Q: The target is 3-ketoacyl-CoA thiolase from an Actinomycetes bacterium.

Target sequence: MTIDWLLRDTAAPSDVAPLSEYLAGSAEGKLMLPFCAACQHPLDLDQLHCDECAHQVRVWQIVEPAGRVTVSIMMNRVDARYVKQEAAYPVIEVSLNSGHRIIVSTSTVSDAPIASGTEVRLEFVQVGTQYIPRIINTAVKG

Starting minibinder: GEDFSPDDVRAYLRRFGPYAESILKANGLDLEEVDDEDLALFIINYMPPINPDLTRKIAKYFFEQ

This is the structural model for those sequences.
Amino acid sequence: MTIDWLLRDTAAPSDVAPLSEYLAGSAEGKLMLPFCAACQHPLDLDQLHCDECAHQVRVWQIVEPAGRVTVSIMMNRVDARYVKQEAAYPVIEVSLNSGHRIIVSTSTVSDAPIASGTEVRLEFVQVGTQYIPRIINTAVKG
Amino acid sequence: GEDFSPDDVRAYLRRFGPYAESILKANGLDLEEVDDEDLALFIINYMPPINPDLTRKIAKYFFEQ
């Protein structure tokens, strides 16, 4: 179990809606995300209705913690309220195999973005008493 | 098209109401009093599971160049 390198413990996400199911899954090492109950369209955590069919009921499911990088930037402004770093850190959008999109950083320190199209997997790291997903950026062993 | 200002960010957050605002308050932030760059940094660090389209637009507007 790895402590997050980036976020301060005081910046840990709060167990409030819409994060409750997501964080409960993360504490079990599972990526819990919502789908439309009617058409199975993947939904953002705070989405009130399906943007495909307008249905208003969601189901939460465990999804594969894997996908492909679509956007990667280096965040050059750092804020000591949120982050432990004094240097730029990556902010990366992943299109998950489930169809969801999430934006996360790496599981270990990184000073570089990840190229678009790269296939990645996620693991969970600890911030305070909560867990969040991060891209596994395993360094070459040696 | 895709041009928007920090006031547009605040308008988006109000549309998602208790979800976004409650997360901000839990982190010691008041939506009406944070400055634009701090709000952008908060969104990028917290909102990605909630609203990835908004997060991407903000990151491009404030920090990509």
């Amino acid at each position: 179990m790895t402590i997050d390198w980036l976020l301060r413990d005081t910046a840990a996400p709060s167990d409030v809606a819409p994060l409750s199911e997501y964080l409960a899954g993360s504490a079990e090492g599972k990526l819990m995300l919502p789908f439309c109950a009617a058409c199975q369209h993947p939904l953002d955590l705070d989405q009130l209705h399906c943007d495909e069919c307008a249905h208003q009921v969601r189901v939460w499911q465990i999804v594969e913690p894997a996908g492909r990088v679509t956007v990667s930037i280096m965040m050059n402004r750092v804020d000591a309220r949120y982050v432990k770093q004094e240097a730029a850190y990556p902010v990366i959008e992943v299109s998950l195999n489930s169809g969801h999109r999430i934006i996360v950083s790496t599981s270990t320190v990184s000073d570089a973005p990840i190229a678009s199209g790269t296939e990645v997997r996620l693991e969970f790291v600890q911030v305070g008493t909560q867990y969040i997903p991060r891209i596994i950026n395993t360094a070459v062993k040696g | 098209g895709e041009d928007f200002s920090p006031d547009d960010v605040r308008a988006y957050l109000r549309r998602f109401g208790p979800y976004a605002e409650s997360i901000l308050k839990a982190n010691g932030l008041d939506l009406e009093e944070v400055d634009d760059e701090d709000l952008a940094l908060f969104i990028i660090n917290y909102m990605p599971p909630i609203n990835p389209d908004l997060t991407r637009k903000i990151a491009k507007y404030f920090f990509e160049q």

Every structure and binding outcome here is a computed prediction, with nothing measured.

What does I50L do in the binder's loop?

A: It is predicted to strengthen binding. Leucine keeps isoleucine's contacts with target P18, L19 and D46, loses L45, and adds a backbone-to-backbone hydrogen bond with D46. Branching farther from the main chain may let the loop settle closer. I50L enters the working design.

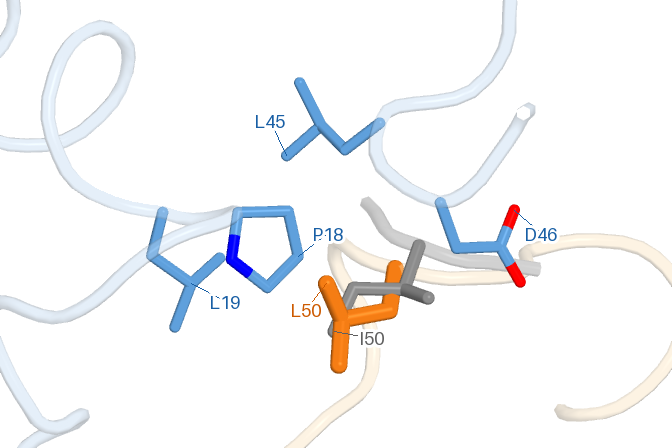
I50L beside target P18, L19, L45 and D46, with the old side chain gray, the new one orange and target residues blue. Here and below, any dashes link polar atoms that lie close in one sampled model; only those that persist from model to model count as bonds in the text.

Q: How about R15E+L50K+N51L+K60Q?

A: Predicted binding weakens sharply, and no reliable pose emerges. Binder L50's nonpolar patch would receive a charge, and N51 would lose its side chain's ability to hydrogen-bond with target D46. No single substitution can be blamed.

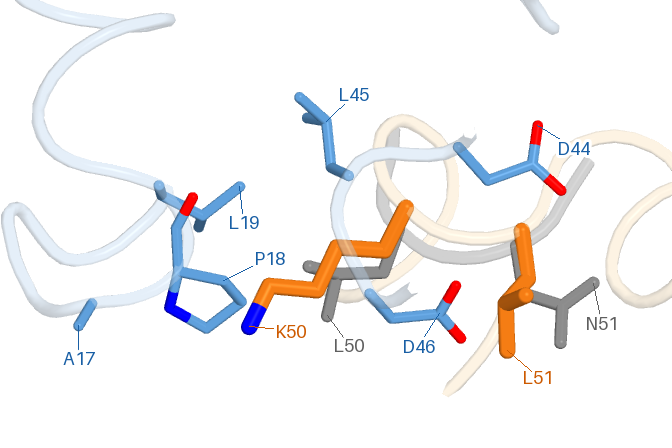
L50K and N51L overlaid on the earlier pose, near target P18, L19 and D46.

Q: And F42Y, in helix 3?

A: This mutant is predicted to weaken binding. Phenylalanine rests against target Y82; with tyrosine, the binder cannot be placed confidently. The added hydroxyl may be unwelcome, though no contacts are available to show why.

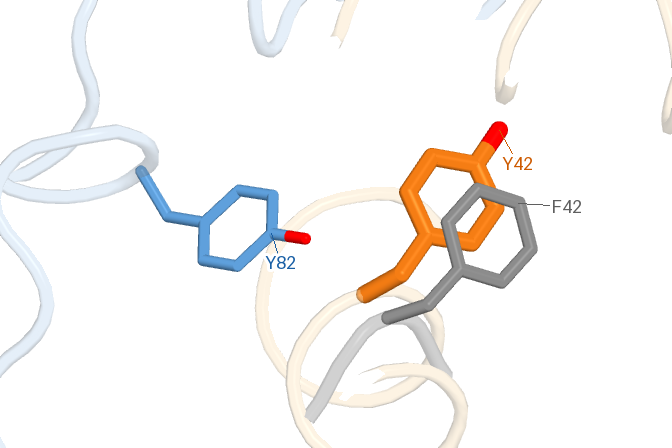
F42Y beside target Y82.

Q: What happens with P49M in the loop?

A: A large gain in binding is predicted. Proline touches target L19 and Y22, while methionine also reaches P13 and L45. Its long, flexible, nonpolar side chain probably fills this hydrophobic pocket better. P49M joins I50L in the working design.

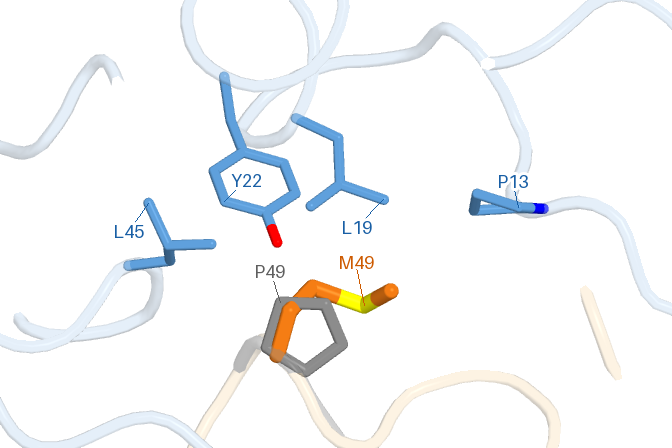
P49M among target P13, L19, Y22 and L45.

Q: What about N27H, in helix 2?

A: Predicted binding is essentially unchanged. Asparagine grazes target T10, whereas histidine leans on Y82, apparently an even trade. The working design keeps asparagine.

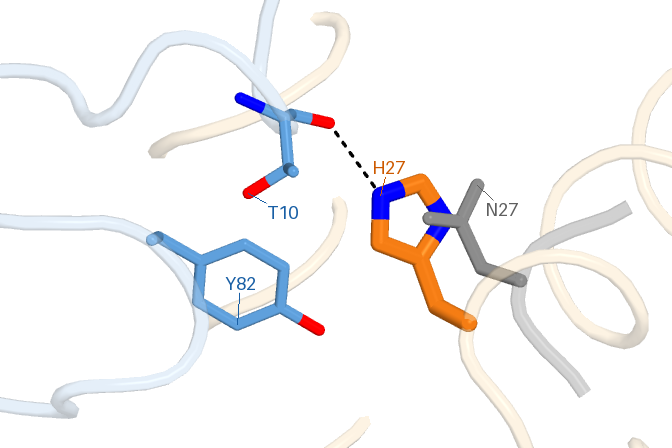
N27H near target T10 and Y82.

Q: How does Y19M+P48Q+L50H+N51S fare?

A: It is predicted to weaken binding greatly, leaving the pose uncertain. Binder P48 normally meets target I103, and binder L50 meets P18 and L19. Polar replacements plausibly suit these nonpolar surfaces poorly, but the substitutions' effects cannot be separated.

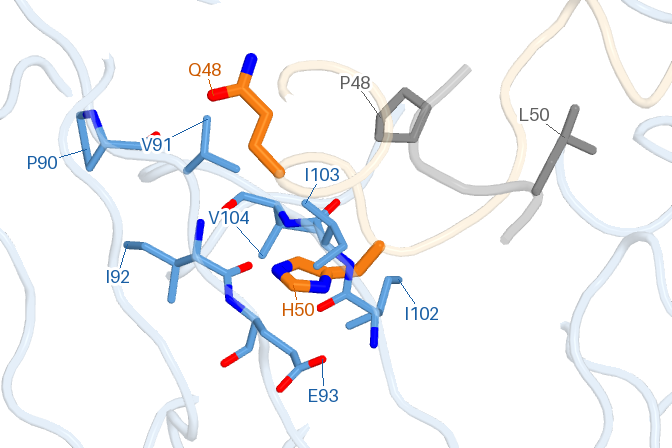
L50H and P48Q overlaid on the earlier pose, with target V91, I102 and I103.

Q: And D38M, in helix 3?

A: Binding is expected to weaken severely. Aspartate forms salt bridges with target R77 and R81, despite lying near the like-charged D79. Methionine gives these up for contact with Y82, and binder E37 no longer rests against R77. Charge pairing seems more valuable here than nonpolar contact.

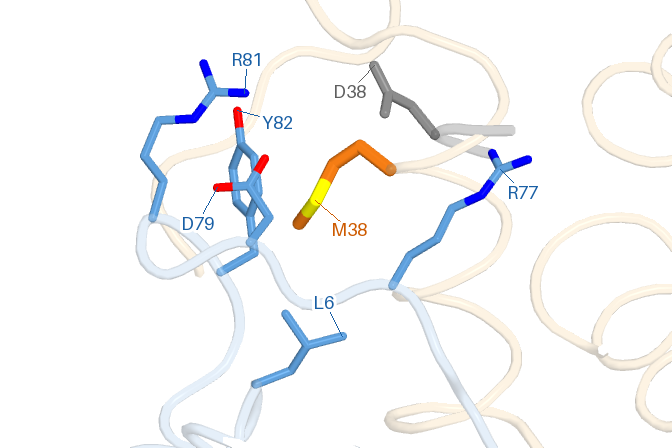
D38M near target R77, D79, R81 and Y82.

Q: What comes of L29M+R56P+K60A+E64S?

A: The prediction is much weaker binding, without a trustworthy pose. In helix 4, binder R56 pairs with target E93, while binder K60 lies against V71 and I73. The mutant removes both side chains and puts a proline in the helix; any of this could contribute.

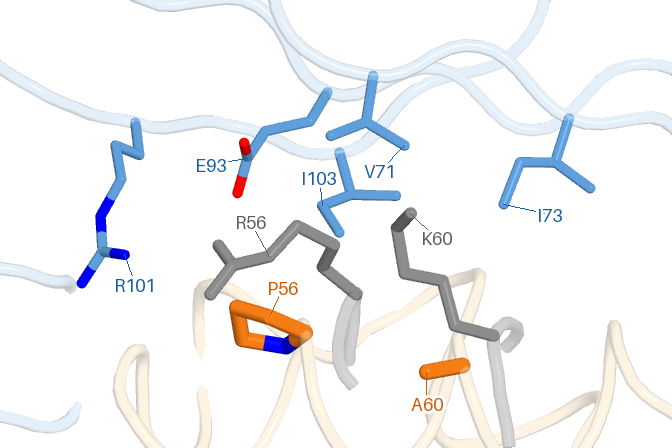
R56P and K60A near target V71, I73 and E93.

Q: Back in the loop, what does M49V do?

A: Valine is predicted to weaken binding. It retains target Y22 and L45 but loses P13 and L19. Like proline, it seems too short to span the pocket.

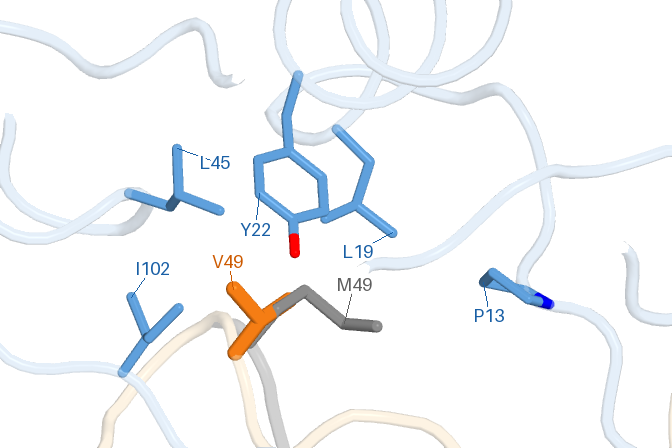
M49V among target P13, L19, Y22 and L45.

Q: How about F42W?

A: Predicted binding weakens. Tryptophan touches target Y82 just as phenylalanine does, so the contacts don't explain the loss. Together with F42Y, it suggests a preference for the smaller, wholly nonpolar ring.

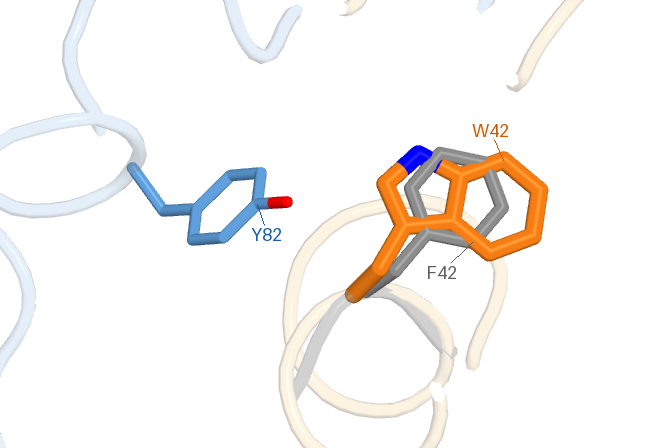
F42W beside target Y82.

Q: And its neighbor, with L41Y?

A: A steep loss of binding is predicted. Tyrosine keeps leucine's contacts with target R77 and D79, adds M75 and Y82, and hydrogen-bonds to the D79 backbone. However, binder F42 loses target Y82, binder Y46 loses its hydrogen bond to target A12, and binder M49 loses target P13. The bulky ring may displace more useful interactions than it makes.

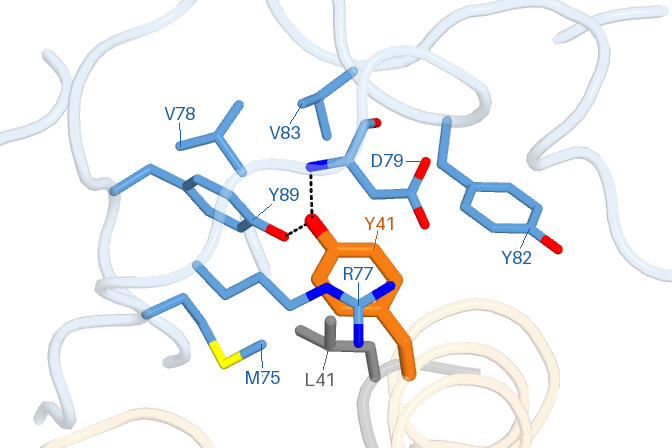
L41Y among target M75, R77, D79 and Y82.

Q: What does N45R+M49W+R56Q+F63Y do?

A: It is predicted to weaken binding greatly, and the pose moves. Binder position 45 loses its hydrogen bond to target Y89, 49 loses P13 and Y22, 56 loses the E93 salt bridge, and 63 loses its backbone hydrogen bonds to N76. The damage may well be shared.

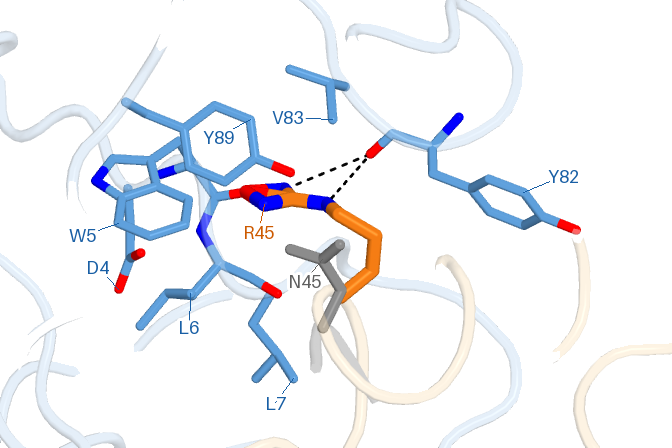
N45R near target L7, Y82 and Y89.

Q: What about A59W, in helix 4?

A: Modelled binding becomes far weaker. Both alanine and tryptophan touch target I73, but with tryptophan, binder R56 loses target V71 and binder K60 loses I73. The large ring probably props the helix away from the target's strand.

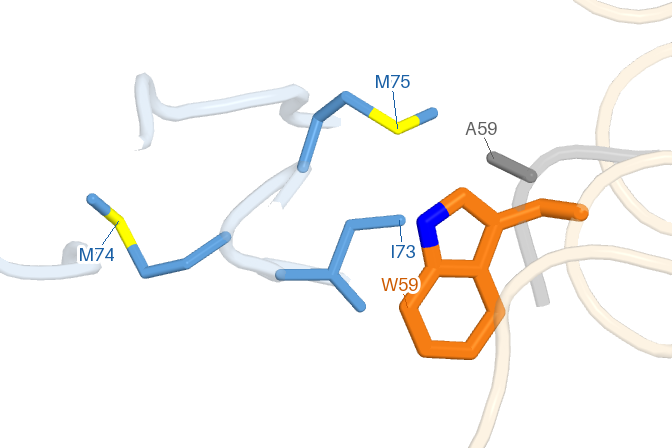
A59W beside target I73, M74 and M75.

Q: Farther along that helix, F63T?

A: This is predicted to weaken binding. Threonine hydrogen-bonds to the backbone of target M74 and keeps a backbone bond to N76, but phenylalanine's contacts with M75 and R77 disappear. So does binder D38's salt bridge with R77, suggesting that the ring helps organize this patch.

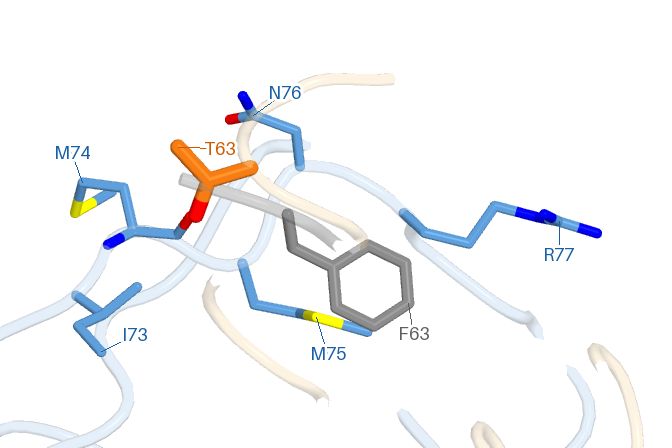
F63T near target M74, M75, N76 and R77.

Q: How does N45Y+L50K+P52D+E64F turn out?

A: Predicted binding falls steeply, with no dependable pose. The mutant replaces binder N45, the hydrogen-bond partner of target Y89, charges nonpolar position 50, and puts an acid at 52, near target D44. Each is a plausible cause, but none is isolated.

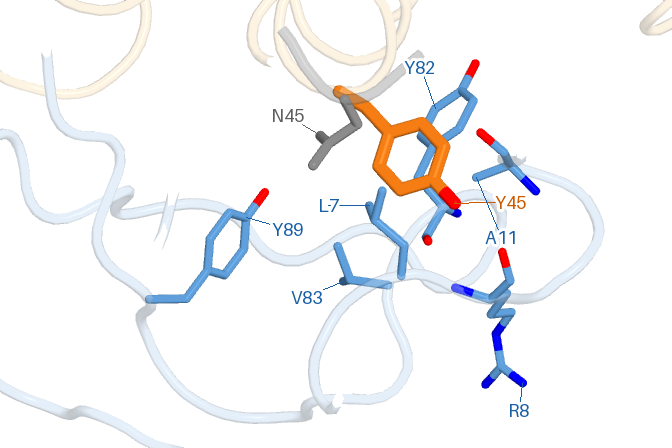
N45Y overlaid on the earlier pose, near target L7, Y82 and Y89.

Q: And A59P?

A: Proline is predicted to weaken binding drastically, and the binder's placement becomes uncertain. Alanine sits against target I73. Proline lacks the backbone NH a helix needs, so it likely distorts helix 4. With A59W, this points to a small, helix-friendly residue here.

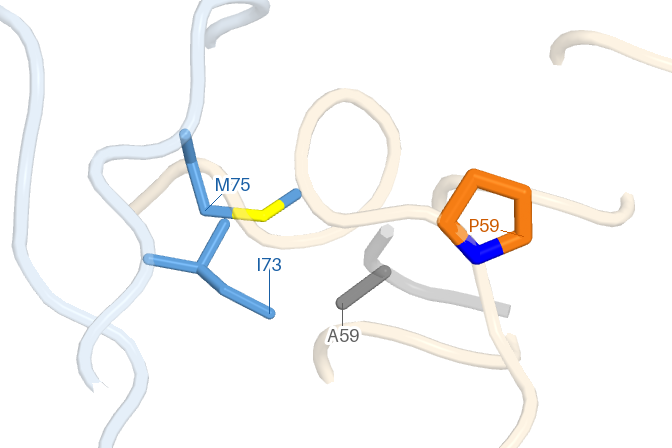
A59P overlaid on the earlier pose, near target I73 and M75.

Q: What does P52V do at the start of helix 4?

A: Weaker binding is predicted. Valine keeps target R101, I102 and I103 but trades D44 for E93, and binder M49 slips off target P13. Proline suits a helix's first turn, and its rigidity may help position the preceding loop.

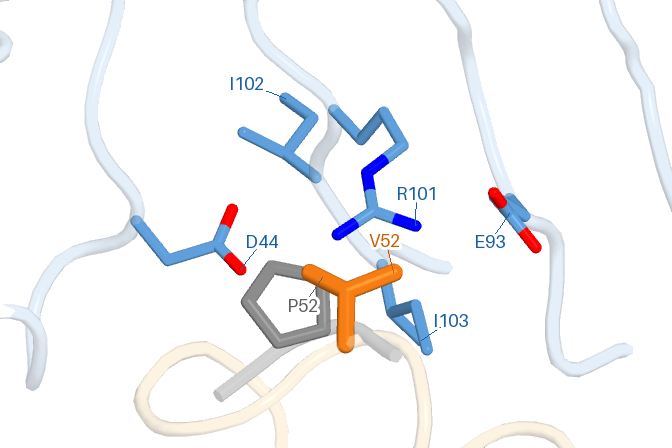
P52V among target D44, E93, R101, I102 and I103.

Q: How about F16M+N27H+A40G+I44V?

A: This combination is predicted to strengthen binding. Binder V44 touches target M75 and V91, as isoleucine does. Binder M16 newly brushes target D46, binder H27 skims T10, A11, R81 and Y82, and position 40 still makes no lasting contact. Binder D38 loses its salt bridge to target R81 but also its closeness to D79. These contacts don't clearly explain the gain, and no substitution earns individual credit. All four enter the working design.

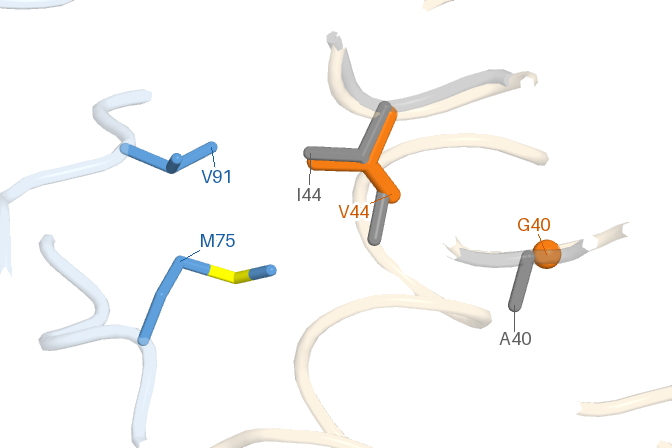
I44V and A40G, with target M75 and V91.

Q: Which design comes out best overall?

A: The one carrying F16M+N27H+A40G+I44V+P49M+I50L. It is predicted to bind far more strongly than the start, with a confidently modelled interface.

Final sequence: GEDFSPDDVRAYLRRMGPYAESILKAHGLDLEEVDDEDLGLFIVNYMPMLNPDLTRKIAKYFFEQ

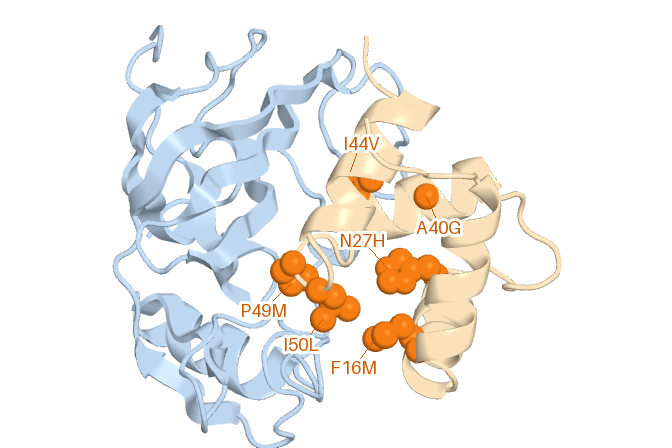
The whole final complex, with the target pale blue, the binder pale orange and side chains that differ from the start as orange spheres.

Q: What does this target want from a binder?

A: In the binder's loop, the predictions favor a long, flexible, nonpolar side chain at 49, spanning target P13, L19, Y22 and L45. Leucine at 50 covers target P18 and L19 while its backbone bonds to D46.

In helix 3, they favor an acid at 38 to pair with target R77, leucine at 41, and phenylalanine at 42 against target Y82. Binder N45 and Y46 supply hydrogen bonds to target Y89 and the A12 backbone, though neither is varied alone.

In helix 4, they favor proline at 52, a small residue at 59 against target I73, and phenylalanine at 63 over target M75 and R77. Binder R56 pairs with target E93, but is likewise changed only in combination.

They disfavor larger rings at 41, 42 and 59, short side chains at 49, proline in the middle of helix 4, and trading the charge at 38 for nonpolar contact. A new contact may be worth little if it dislodges those around it.